# Designing a minibinder against YhbY

How does a small protein hold on to a greasy patch ringed by charges of both signs? That is the problem posed by this site on the ribosome assembly RNA-binding protein YhbY from Gammaproteobacteria. Burying nonpolar side chains is generally favorable, but charged groups that lose their water need new partners.

The target sequence is: MNDRQKRHLRGLAHALKPVVMIGNKGLTDTVLAEIDTALAHHELIKVKLSGADKATKQVFLDKITHQHHAVLINIVGHTAILYRPADDPKIILPR

The starting design, an 85-residue minibinder, is: MSEKEREKARQAAIDMELIGFLIEEMKEGAEAGDLETFVRSLGLLWLLIARIAKRNGDKKLLAFAYYLKREWRKYHAIYMKLKAQ

The patch is Val59 and Phe60, on a target helix that also carries Asp62, Lys63 and His66. Nearby target loops supply Asp53 and the stretch from Asn24 to Leu27. Each design is compared with its parent, the best design so far. All structures and changes in binding here come from computation, not measurement.

## Along the target helix

How would you describe the impact of Leu22His on binding? Strongly negative, the prediction says. Leu22, on the binder's first helix, rests against the target's Val59, and with histidine the binder has no dependable pose. A polar ring is probably a poor partner for valine's methyl groups.

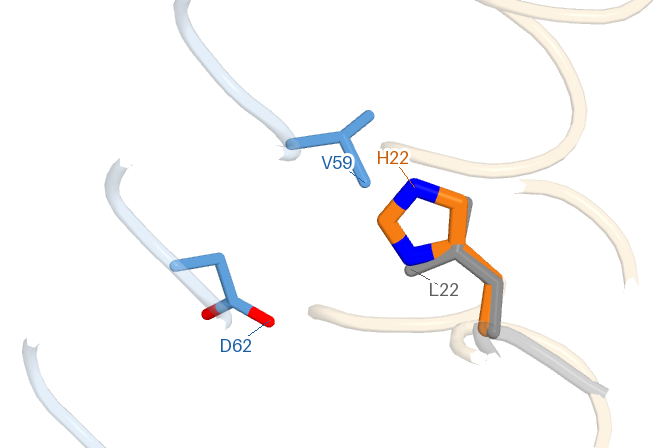
Leu22His is laid onto the parent's pose, with the old side chain gray, the new one orange, and the target's Val59 and Asp62 blue. Only one of the repeated predictions is pictured each time, with dashes for its possible hydrogen bonds; the text follows the consensus of the predictions, so the two can differ.

Does Arg40Asn cost us anything in binding to the target? Yes, a great deal of predicted binding is lost. Arg40, on the binder's second helix, forms a salt bridge with the target's Asp62. Short, neutral asparagine cannot form that ion pair, which may be why this design finds no clear placement.

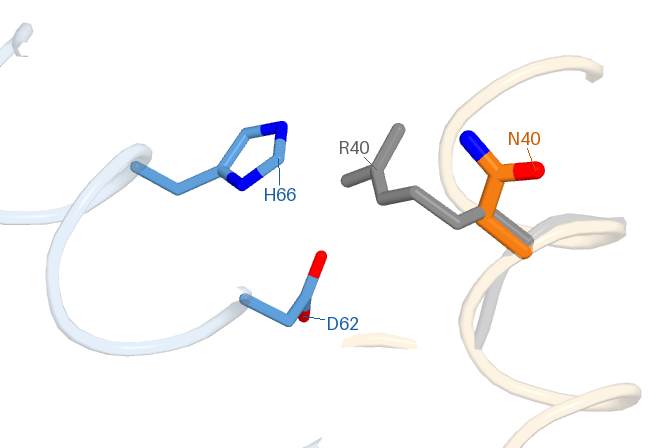
Arg40Asn is overlaid on the parent's pose near the target's Asp62 and His66.

Will the target be bound less tightly after Phe21Thr? Yes, far less tightly, as modelled. The parent's Phe21 extends from the first helix to lie against the target's Lys63. The new pose is uncertain, but threonine seems too small to cover lysine's hydrocarbon stem as a ring does.

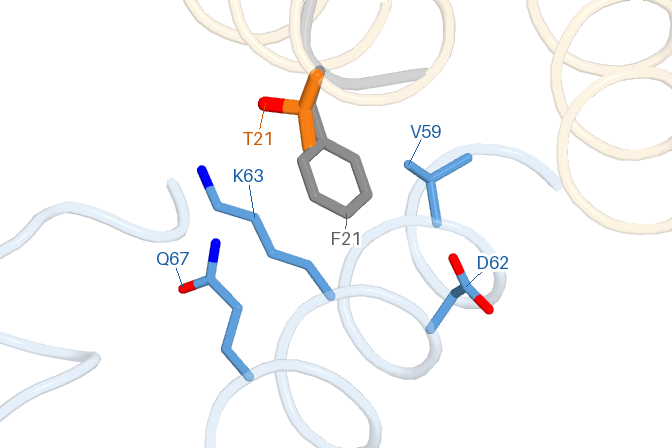
Phe21Thr is laid onto the parent's pose beside the target's Val59, Asp62, Lys63 and Gln67.

What's the likely effect of Leu48Val? A large predicted loss in binding. Leu48, on the binder's second helix, only grazes the target's Ala55, Thr56 and Val59, yet valine leaves no reliable pose. Such light contacts hardly explain the loss, though valine's shorter reach and weaker preference for helices may contribute.

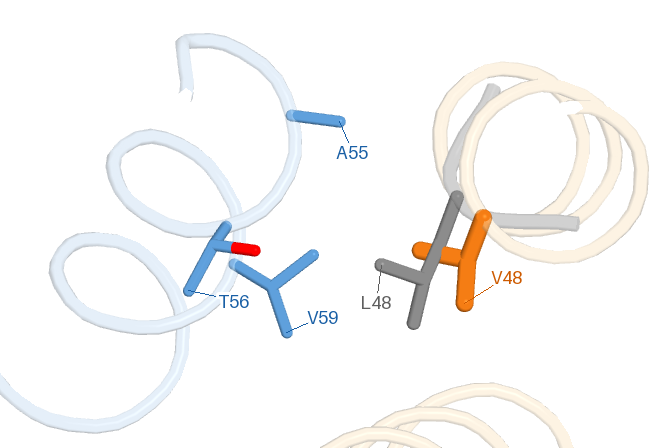
Leu48Val is shown with the target's Ala55, Thr56 and Val59.

Is Arg40Lys something I'd regret ordering? Probably, since computed binding gets much worse. Lysine keeps the charge that pairs with the target's Asp62, but the binder cannot be placed with confidence. Arginine's longer reach and forked hydrogen-bonding tip therefore appear to matter.

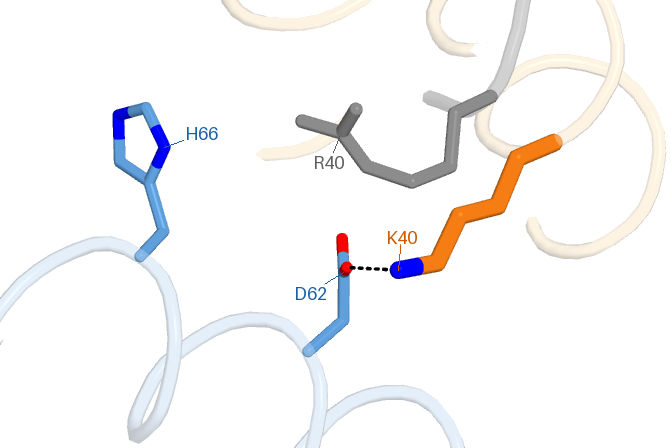
Arg40Lys appears beside the target's Asp62 and His66.

Does Arg40Ala bring about stronger binding than the parent's? No, predicted binding weakens sharply. Alanine removes the group that bridges to the target's Asp62, and no convincing complex emerges. Together with asparagine and lysine, this suggests a specific need for arginine.

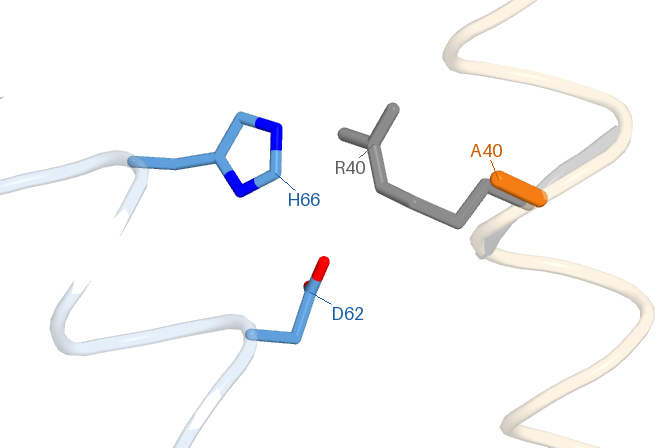
Arg40Ala is superimposed on the parent's pose by the target's Asp62 and His66.

What impact does Leu18Ala have on binding? A very negative one is expected. From the binder's first helix, Leu18 covers the target's Val59 and Phe60, whereas alanine reaches only Val59. The binder's Glu17 also leaves its salt bridge with the target's Lys63 for the loop at Gly26 and Leu27, and binder Arg51 stops pressing against target Asp53. Uncovering part of the nonpolar patch plausibly unsettles the wider interface.

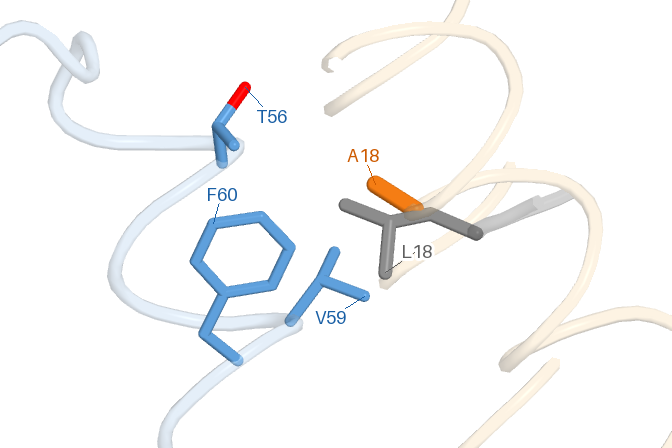
Leu18Ala is shown against the target's Thr56, Val59 and Phe60.

Do Glu17Ser and Leu22Lys together cost us any binding? Yes, the computed loss is large. In the parent, these first-helix positions supply the salt bridge to the target's Lys63 and a contact with its Val59, while the new design has no trustworthy pose. Losing an ion pair and putting a charge beside valine could each hurt, and their effects cannot be separated here.

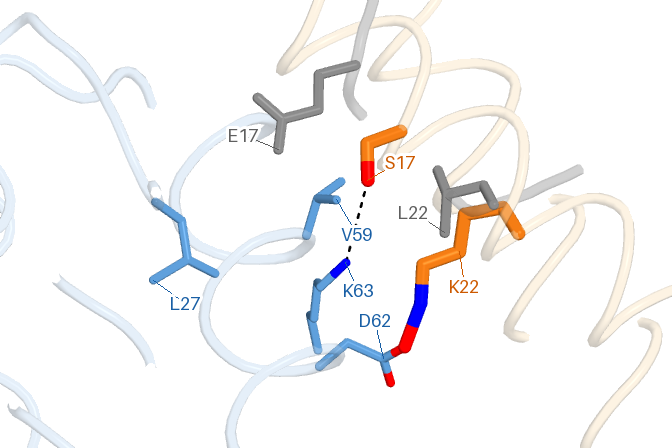
Glu17Ser and Leu22Lys appear with the target's Leu27, Val59, Asp62 and Lys63.

Will the target be held less tightly after Phe21Tyr? No, more tightly, by prediction. Tyrosine keeps phenylalanine's contact with the target's Lys63, adds packing against Val59 and Asp62, and hydrogen-bonds to Asp62. A ring tipped with a hydroxyl seems well suited to this border between nonpolar and charged surface. This design becomes the parent.

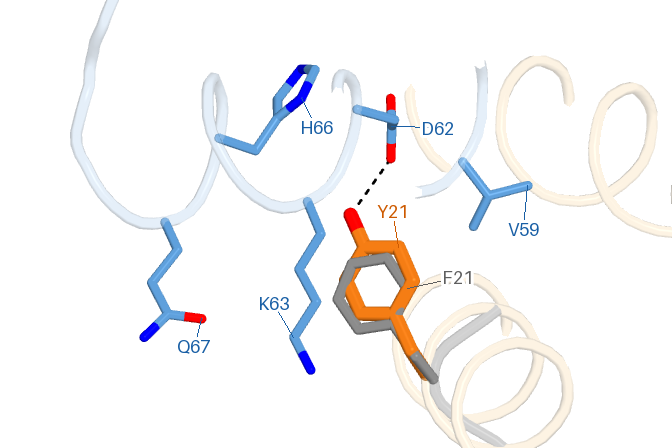
Phe21Tyr is shown among the target's Val59, Asp62, Lys63, His66 and Gln67.

## Around the target's Asp53 loop

What effect should we expect from Arg51Ala? A gain in modelled binding. Arg51, on the binder's second helix, lies against the target's Asp53 and Ala55 and forms a salt bridge with Asp53, while alanine only brushes them. The lost contacts do not explain the gain. Perhaps alanine relieves crowding with the binder's Arg55, which pairs with the same aspartate. Ala51 is carried forward.

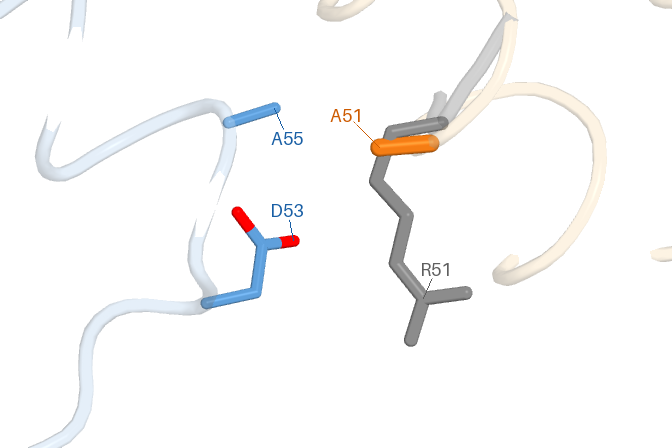
Arg51Ala appears next to the target's Asp53 and Ala55.

Would I regret ordering Arg55Asp? Probably, as binding is predicted to be far worse. Arg55, a turn further along the binder's second helix, supplies the remaining salt bridge to the target's Asp53. Aspartate would set like charges together, a likely reason the design has no well-defined pose.

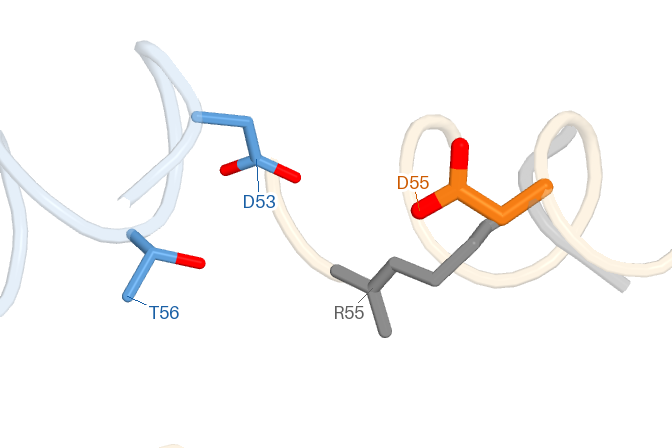
Arg55Asp is laid onto the parent's pose near the target's Asp53 and Thr56.

## The target's His66 edge and the central patch

Do Glu25Arg and Leu47Arg together give stronger binding than the parent's? Yes, stronger binding is predicted. On the binder's first helix, Glu25 has no steady partner, whereas Arg25 leans on the target's His66 and hydrogen-bonds to it, replacing binder Arg40 in that role. The binder's Tyr21 also gains a hydrogen bond to the backbone of target Asp62. On the second helix, Leu47 skims the target's Ala55 and Gln58, and Arg47 skims only Ala55. Neither substitution can take sole credit, and both enter the parent.

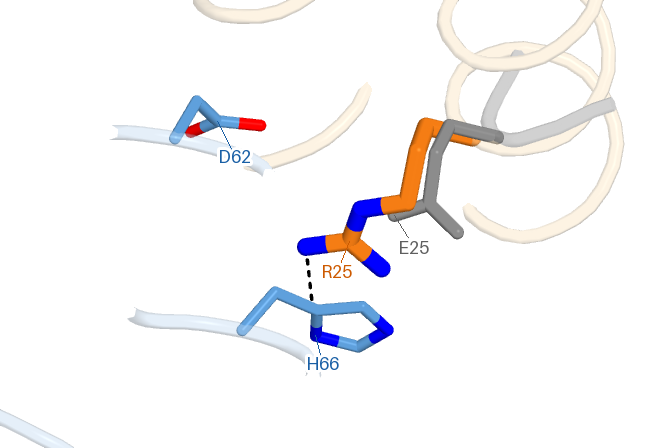
Glu25Arg is shown with the target's Asp62 and His66.

How does Tyr21Glu affect binding? Very negatively, according to the prediction. Glutamate forms a salt bridge with the target's Lys63 but gives up tyrosine's packing and its hydrogen bonds to Asp62. The binder's Glu17 loses its own bridge to that lysine, and binder Ile14 leaves the target's Lys25 and Gly26. New contacts from the binder's Arg40 and Leu44 apparently cannot make up for the missing ring.

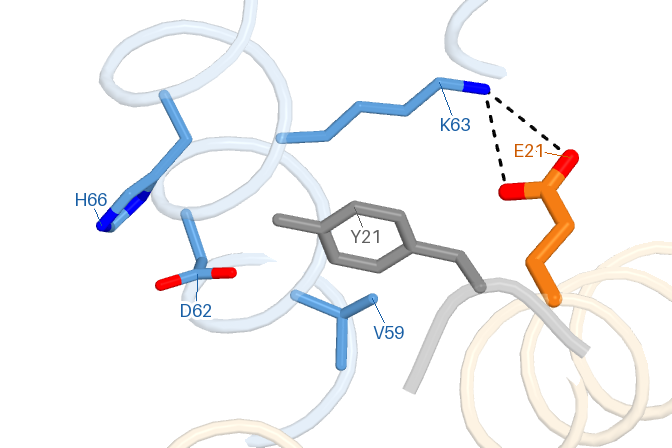
Tyr21Glu appears among the target's Val59, Asp62, Lys63 and His66.

Does Leu18Met cost anything? No, computed binding holds about level, and the parent stays. Methionine, like leucine, covers the target's Val59 and Phe60. Given the result with alanine, nonpolar bulk seems more important here than exact shape.

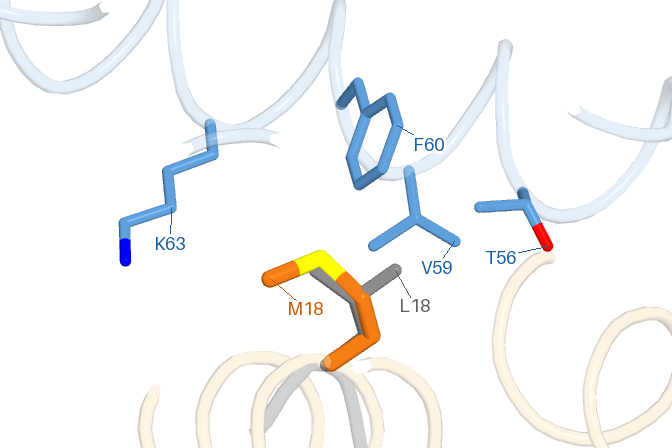
Leu18Met is shown beside the target's Thr56, Val59, Phe60 and Lys63.

Will Arg25Asn loosen the hold on the target? No, it is predicted to be about equally tight. Asparagine drops the contact with the target's His66 and scarcely reaches Asp62. Within the binder, Arg40 returns to target His66 and Leu44 meets target Val59, perhaps compensating, although Tyr21 loses some contact with target Asp62. Arginine thus looks dispensable at position 25, though the parent keeps it.

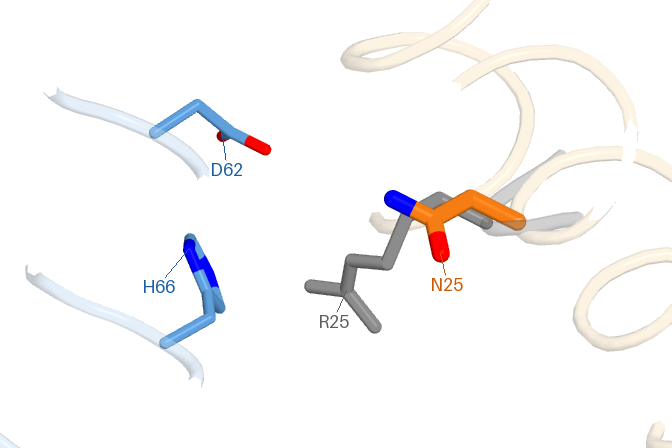
Arg25Asn appears near the target's Asp62 and His66.

What's the likely effect of Arg47Lys? No real change in predicted binding. Arginine lightly touches the target's Ala55, and lysine does the same with Ala55 and Gln58. This peripheral position seems to accept either positive side chain, and the parent is unchanged.

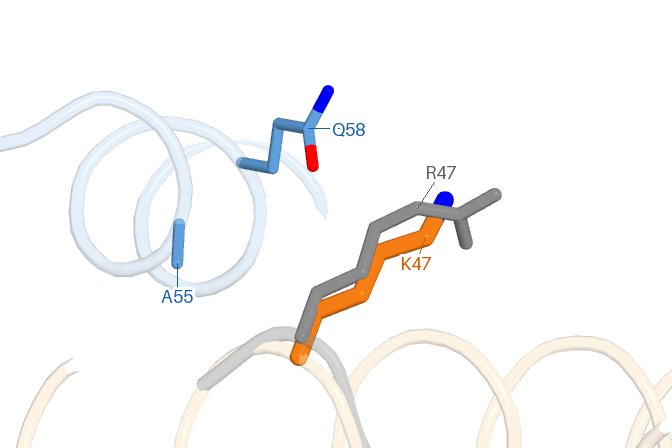
Arg47Lys is shown with the target's Ala55 and Gln58.

Would I regret ordering Leu18Met with Leu44Tyr? Not really, since expected binding is about the same. Methionine again covers the target's Val59 and Phe60, while Tyr44, on the binder's second helix, lies against the target's Gln58 and Asp62 as leucine does. The larger ring finds no new partner, and neither substitution is kept.

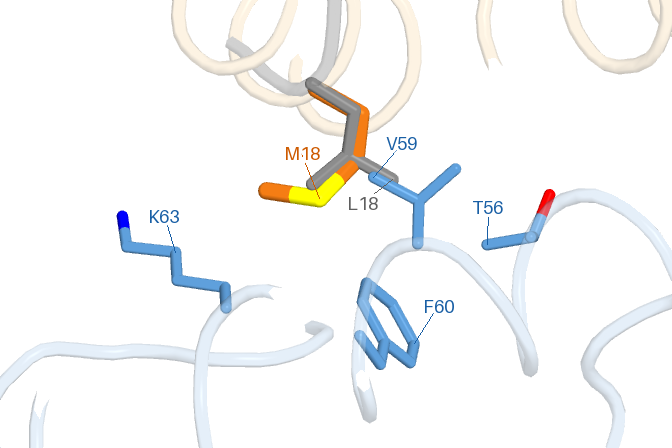
Leu18Met is drawn with the target's Thr56, Val59, Phe60 and Lys63.

## The whole interface

The best design carries Phe21Tyr, Glu25Arg, Leu47Arg and Arg51Ala. It is predicted to bind far better than the starting design, and its interface is modelled with confidence.

Its sequence is: MSEKEREKARQAAIDMELIGYLIERMKEGAEAGDLETFVRSLGLLWRLIAAIAKRNGDKKLLAFAYYLKREWRKYHAIYMKLKAQ

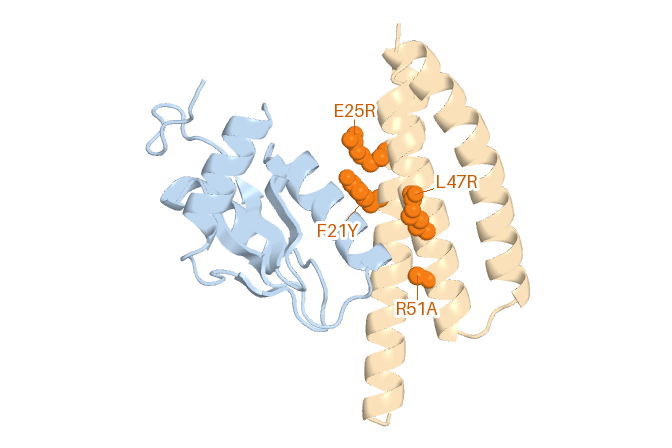
The final complex has the target in pale blue and the binder in pale orange, with side chains that differ from the start as orange spheres.

What does this target want from a binder? The predictions favor nonpolar cover for the target's Val59 and Phe60, provided by the binder's Ile14, Leu22, Leu48 and either leucine or methionine at 18. Around that center, they favor binder Tyr21 and Arg40 for target Asp62, binder Arg55 for target Asp53 and, with less direct evidence, binder Glu17 for target Lys63. Binder positions 25, 44 and 47 allow some variation, and 51 does better with alanine than with arginine.

The predictions argue against shrinking the binder's side chains at 18 or 48, putting a polar residue at 22, removing the ring at 21, placing an acid at 55, or replacing Arg40, even with lysine.